Researcher: How does a small helical binder grip a surface that mixes greasy patches with charged side chains and exposed backbone? That is the problem at this site on a glycoside hydrolase family protein from Enterobacterales.

The target sequence, possibly a single domain, is TQQQVDILVKVPFDDKTKASLYSFTFNVGTSAFARSTLLKKLNAGDQYGACEEMKRWVYAGGSVWRGLVSRRDAESALCHGNL

The starting minibinder is QSKEEKKLKKEKKKLLKILKKKKKKIVKKKGLSHLKLSSAIYQFYFRIFKSILENLEEAIEKNDFEIMEKSAKEALKFLKIMA

Co-folded model of the target and the binder:
């Protein structure tokens, strides 16, 4: 998972953003990450927008899961540098 | 539910209880109530661990065996990181 994230992200990113993206991608899968608007925004230099895109990933089986909401909030916060 | 599914659910309920006990032990041992001196990344991993336990509990409530298995495996992975 870490190797694939490092290959796909074309901009510099710090240890907090790395930890956030590794956690996110491990959970949603490398294929989903590779095709995500999150990655497109990140590679376009819009890190703020990329960190916000994480919050949208709260569905499993067609419904919102409270554990995913909590997880995305933590991942987004670290991505923003706010942890 | 099949007999196999009932057995798997019971096993995951037992695992969830064990993981919740380990979570409480980590809080006591690490002094997590005083985390302002801890690295942001360690605090992040603990928040992720808590969210995974929420997902496992929610999967048990919803009889979602795919998410039960995924959440249980990931919880064990993060527990090792934090140990």
């Amino acid at each position: 998972t870490q190797q694939q994230v490092d290959i796909l992200v074309k901009v510099p990113f710090d240890d907090k953003t790395k930890a956030s993206l590794y956690s996110f991608t491990f959970n949603v899968g490398t294929s989903a990450f590779a095709r995500s608007t999150l990655l497109k925004k990140l590679n376009a230099g819009d890190q703020y927008g990329a960190c916000e895109e994480m919050k949208r990933w709260v569905y499993a089986g067609g419904s919102v899961w409270r554990g995913l909401v909590s997880r995305r909030d933590a991942e987004s916060a670290l991505c923003h540098g706010n942890l | 539910q099949s007999k196999e599914e009932k057995k798997l659910k019971k096993e995951k309920k037992k695992l969830l209880k064990i993981l919740k006990k380990k979570k409480k032990k980590i809080v006591k041992k690490k002094g997590l109530s005083h985390l302002k001196l801890s690295s942001a990344i360690y605090q992040f991993y603990f928040r992720i661990f808590k969210s995974i336990l929420e997902n496992l509990e929610e999967a048990i409530e919803k009889n979602d065996f795919e998410i039960m298995e995924k959440s249980a495996k990931e919880a064990l992975k993060f527990l090792k990181i934090m140990a």

Modeller: The structures and binding effects here, however plausible, are computed rather than measured. The binder meets the target mainly through helices 2 and 3. Each candidate is compared with the parent, the best design so far.

Researcher: Take R47K, S51Y, E54P and E58S, all in helix 2. R47 rests on target A74, S51 on target S70 and R71. E54 hydrogen-bonds to target S70, and E58 touches target W65 and salt-bridges target R66. Keep or toss?

Modeller: Toss; predicted binding is far worse, with no reliable pose. Proline may disrupt the helix and tyrosine may crowd the interface, but neither is tested alone.

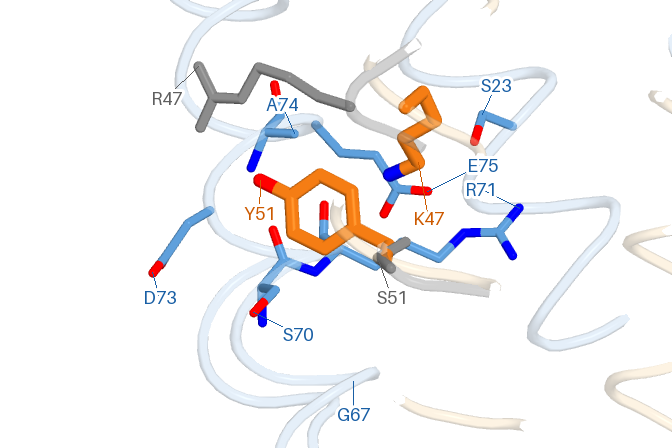
S51Y and R47K overlaid on the parent's pose near target S70, R71 and A74, with old side chains gray, new ones orange and target residues blue. Dashes in these pictures mark polar contacts in a single prediction; the text goes by what most predictions agree on, which may be fewer bonds.

Researcher: Are Y45F, I48T, E54H and E61H favourable? Y45 grazes target A19, I48 lies against target R71 and E75, and E54 and E61 bond to target S70 and R66 respectively.

Modeller: No, strongly unfavourable in the prediction, and the binder cannot be placed confidently. Losing two acids near the target's arginines, along with some greasy surface, may be too much at once.

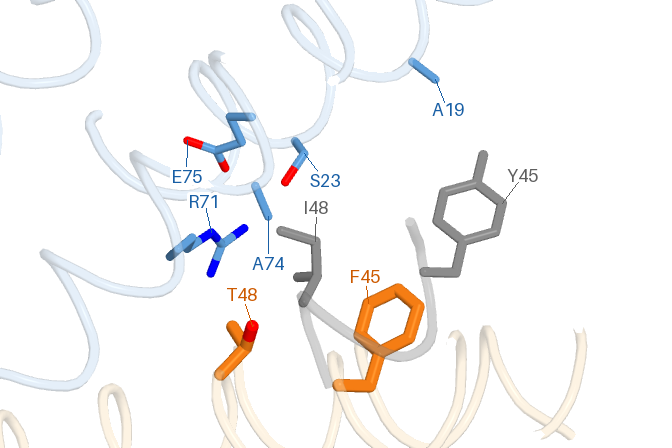
I48T and Y45F overlaid on the parent's pose near target A19, R71 and E75.

Researcher: Which way does binding move with R47V, E58Q and E61D? R47 touches target A74, and both glutamates pair with target R66.

Modeller: It is predicted to stay flat. V47 hardly reaches target A74, Q58 keeps only target W65, and D61 has no lasting contact. Binder E54 takes over pairing with target R66, which may compensate.

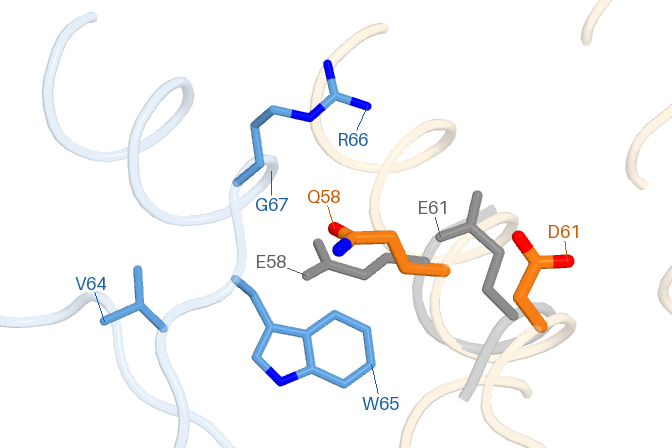
E58Q and E61D beside target W65 and R66.

Researcher: Say we put in Y45F, S51A, E58R and, in helix 3, E74N. Y45 skims target A19, S51 meets target S70 and R71, and E58 meets target W65 and R66. E74 touches target F26 and salt-bridges target R71. Gain or loss?

Modeller: A large predicted loss, with no dependable pose. Removing acidic partners from both target arginines could matter, though no single swap can be blamed.

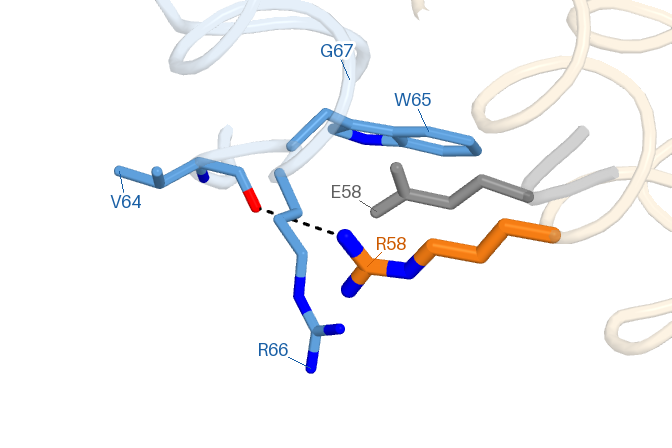
E58R near target W65 and R66.

Researcher: Would F44M, A59V, I67V and E74S improve on the parent? F44 nestles among target A19, S20, S23, A74, E75, L78 and L83. A59 and helix 3's I67 touch target W65, while E74 meets target F26 and R71.

Modeller: No, a large predicted setback. M44 loses target A19, S23 and L83, and S74 trades its salt bridge for hydrogen bonds to target N27 and R71. Both valines still reach target W65. Methionine may fill the hollow less well than a ring.

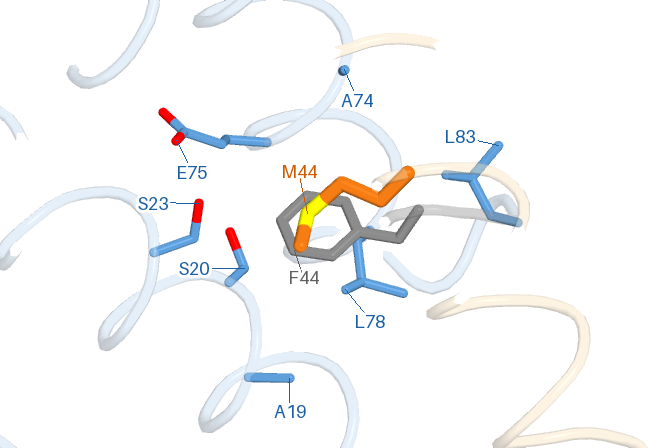
F44M among target S20, A74, E75 and L78.

Researcher: What do A40T, F44Y, I48V and A59Q do to the complex? A40, early in helix 2, touches target L83, and F44 fills that hollow. I48 lies on target R71 and E75, A59 on target W65.

Modeller: They are predicted to weaken it greatly, leaving no trustworthy pose. Three nonpolar contacts become more polar and another shrinks, so the cost may be cumulative.

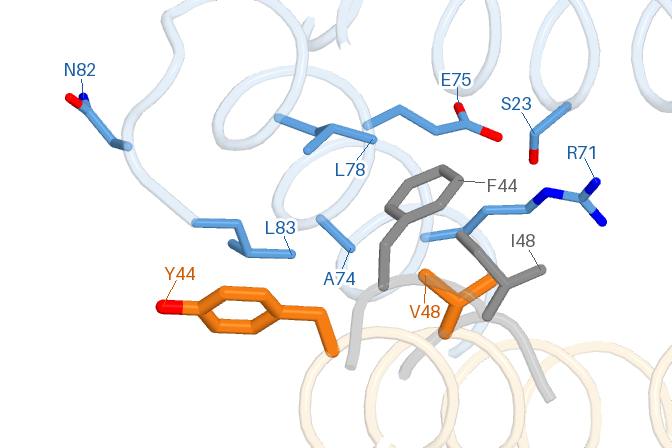
F44Y and I48V overlaid on the parent's pose near target S23, R71, E75 and L78.

Researcher: Keep or toss F44Y with S51T and E54M? F44 occupies the hollow, S51 touches target S70 and R71, and E54 bonds to target S70.

Modeller: Either; predicted binding hardly changes, so the parent stays. Y44 loses target A19 and S20 but hydrogen-bonds to target S23. T51 keeps the serine's contacts, and M54 lies on target R66 and G67. Tyrosine can apparently fit, so it alone is unlikely to explain the previous loss.

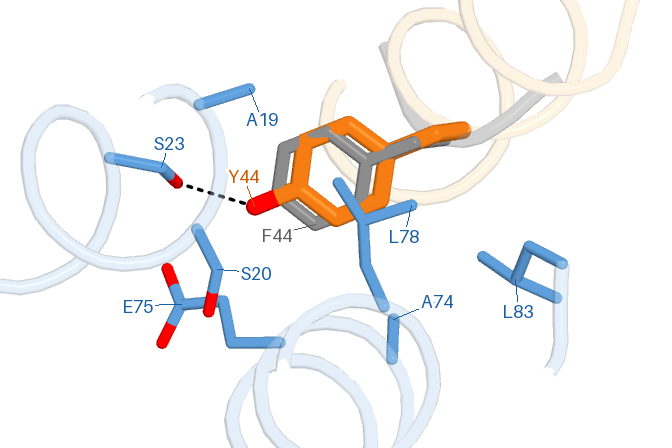
F44Y among target S23, A74, E75, L78 and L83.

Researcher: Are A40S, E57R, E58M and K62R favourable? A40 touches target L83, E57 brushes target R66, E58 pairs with that arginine, and K62 rests on target W65.

Modeller: Neutral, as predicted. S40 hydrogen-bonds to the backbone of target L83, R57 finds no stable partner, and M58 and R62 lie on target W65. Again the salt bridge from position 58 looks dispensable.

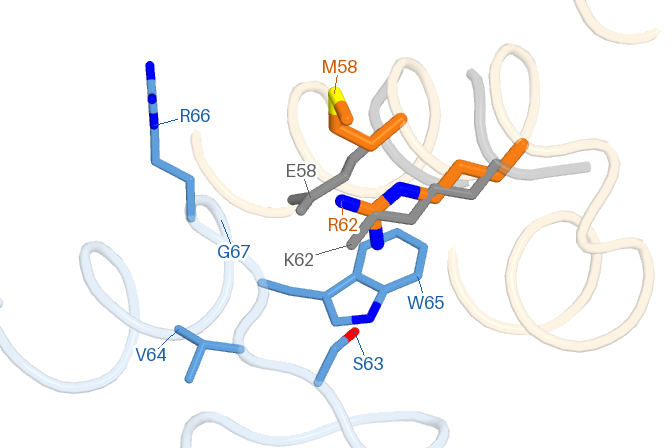
E58M and K62R near target W65 and R66.

Researcher: Where does binding go with A40Q, I48T, E58D and D64N? A40 meets target L83, I48 target R71 and E75, and E58 target W65 and R66. D64, in the loop between helices 2 and 3, also touches target W65.

Modeller: Nowhere, in the prediction. Q40 hydrogen-bonds to target K16 and the L83 backbone, while T48 retains only target R71. D58 keeps the salt bridge and N64 the tryptophan contact. The new bonds may merely offset lost packing.

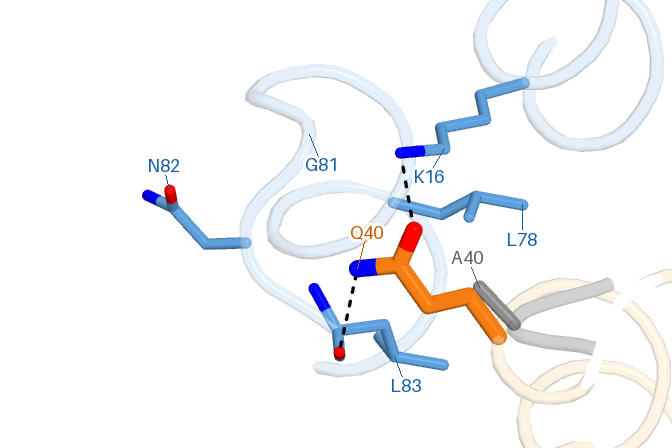
A40Q near target K16 and L83.

Researcher: Gain or loss from I48H, I67L and F78N? I48 sits on target R71 and E75, I67 on target W65, and F78, in helix 3, grazes target S23 and R71.

Modeller: A large predicted loss, without a credible pose. Two greasy residues turn polar, which could disturb the interface or the packing between the binder's helices.

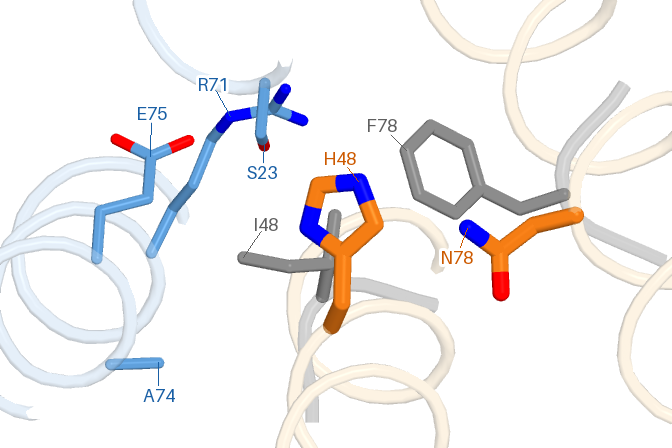
I48H and F78N overlaid on the parent's pose near target S23, R71 and E75.

Researcher: Would I48T, K62E, I67F and K70E beat the parent? I48 touches target R71 and E75, K62 and I67 touch target W65, and helix 3's K70 bonds to the backbone of target N27.

Modeller: No, a large predicted setback. E62 and F67 still reach target W65, but T48 keeps only target R71, and E70 loses the backbone bond, as glutamate cannot donate one. Binder F44 also slips off target A19 and S20. I48T appeared in a neutral candidate, so suspicion falls more on the others.

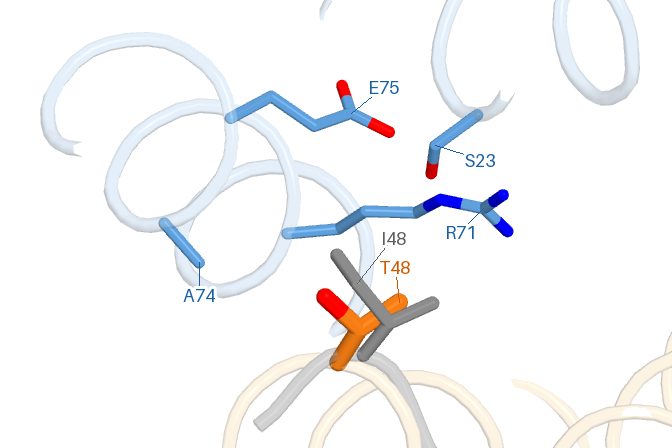
I48T beside target R71 and E75.

Researcher: What do K12Y, A40P and N55D do to the complex? K12, in helix 1, has no lasting target contact. A40 touches target L83, and N55 hydrogen-bonds to the backbone of target G67 and L68.

Modeller: They are predicted to strengthen it, and this becomes the parent. Y12 stays off the target, while P40 touches target K16 as well as L83. D55 bonds to the target L68 backbone and adds contact with target W65, though binder E58 loses its salt bridge. Aspartate may suit the exposed backbone amides where this target helix begins, and proline often fits early in a helix, but the credit cannot be divided.

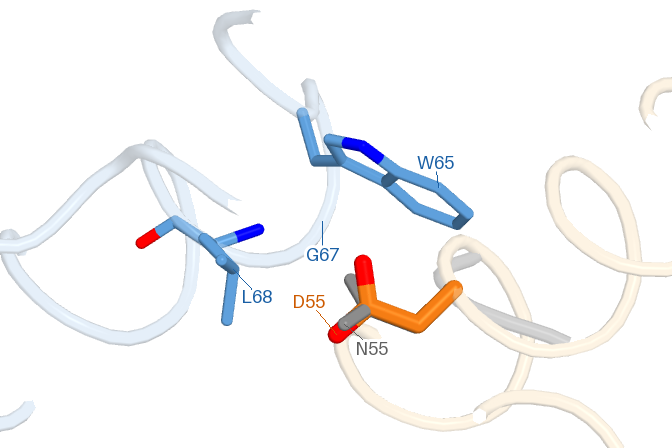
N55D beside target W65, G67 and L68.

Researcher: Keep or toss E4K, L35G, S51G and D64H? E4 in helix 1 and L35 in a loop hold no target contact. S51 touches target S70 and R71, and D64 now only brushes target W65.

Modeller: Keep; predicted binding improves, giving a new parent. K4 and G35 remain uninvolved, G51 just grazes target G67 and R71, and H64 rests on target W65. Binder I67 gains target A60, binder F78 gains target S23, and binder E74 bonds to target N27. Perhaps glycine lets the binder settle closer, or histidine suits the tryptophan's ring.

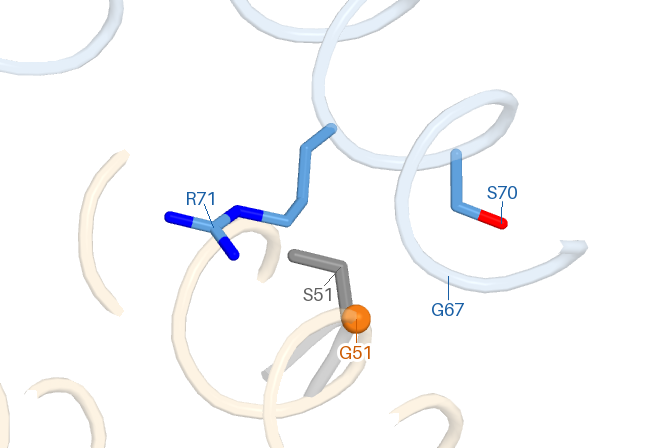
S51G near target G67, S70 and R71.

Researcher: Are V27A, Y42E, R47L and E58R favourable? V27 in helix 1 and Y42 in helix 2 make no steady contact. R47 touches target A74, and E58 touches target W65.

Modeller: Yes, favourable in the prediction, so all four carry forward. A27 and E42 stay off the target. L47 reaches target L83 as well as A74, plausibly extending the greasy patch. R58 lies on target W65 but brings like charge near target R66, so it may simply be tolerated. E58R was also in a much poorer candidate, which suggests context matters.

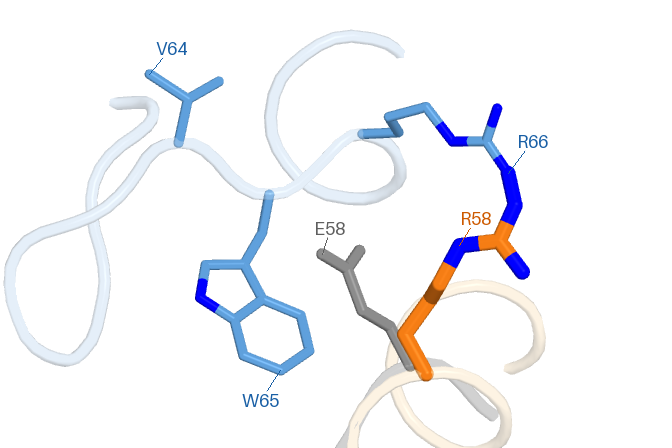
E58R beside target W65 and R66.

Researcher: Which way with K29R, I48V and K77V? K29, in helix 1, has no stable contact, I48 touches target R71 and E75, and helix 3's K77 lies on target F26.

Modeller: Predicted binding stays level, and the parent stands. R29 remains uninvolved, V48 keeps only target R71, and V77 still meets target F26. That contact seems to need carbon surface more than charge.

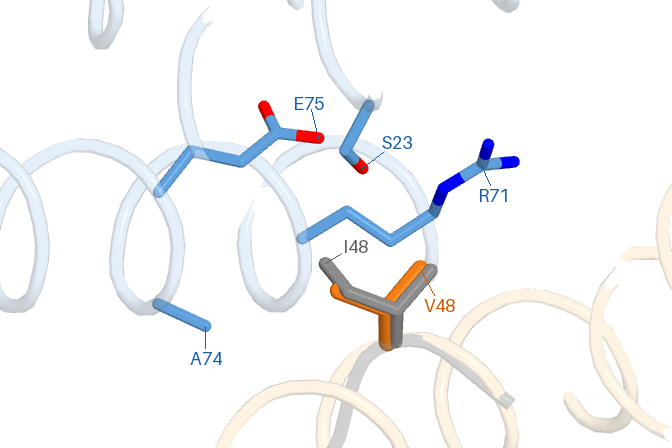
I48V beside target R71 and E75.

Researcher: Gain or loss from F44R, G51Y, D55V and H64T? F44 fills the hollow, G51 skims target G67 and R71, D55 bonds to their neighbouring backbone at target G67 and L68, and H64 touches target W65.

Modeller: A large predicted loss, with no convincing pose. Arginine puts charge into a largely greasy hollow, tyrosine adds bulk, and valine's side chain cannot hydrogen-bond. Any of these could contribute.

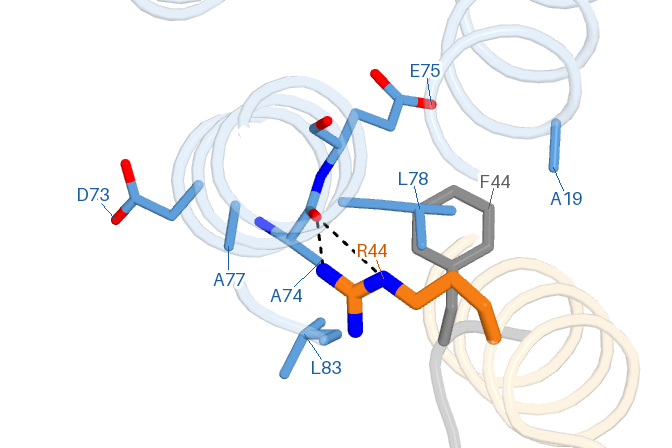
F44R overlaid on the parent's pose near target A19, A74, E75 and L78.

Researcher: Which design comes out best?

Modeller: The current parent, carrying E4K, K12Y, V27A, L35G, A40P, Y42E, R47L, S51G, N55D, E58R and D64H. It is predicted to bind far better than the start, with a confidently modelled interface.

Its sequence is QSKKEKKLKKEYKKLLKILKKKKKKIAKKKGLSHGKLSSPIEQFYFLIFKGILEDLERAIEKNHFEIMEKSAKEALKFLKIMA

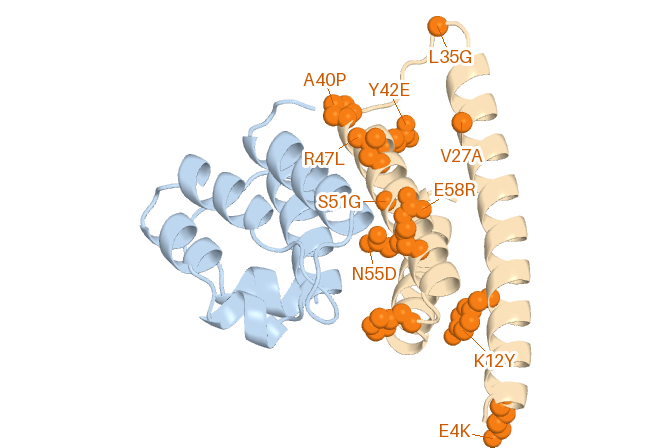
The final complex, with the target pale blue, the binder pale orange and side chains that differ from the start as orange spheres.

Researcher: So what does this target want?

Modeller: The predictions favor an aromatic ring at binder position 44, in the hollow by target A74, L78 and L83, flanked by nonpolar P40, L47 and I48. They favor glycine at 51, aspartate at 55 against the target's G67 and L68 backbone, and binder residues 58, 59, 62, 64 and 67 surrounding target W65. On helix 3, they favor retaining K70 for target N27 and E74 for target R71. A salt bridge from position 58 seems optional.

They argue against methionine or arginine at 44, tyrosine at 51, proline at 54, and replacing Y45, A59, I67 or E74. Every candidate with such a swap is predicted to bind far worse, though the swaps always come in groups, so each individual lesson remains an inference.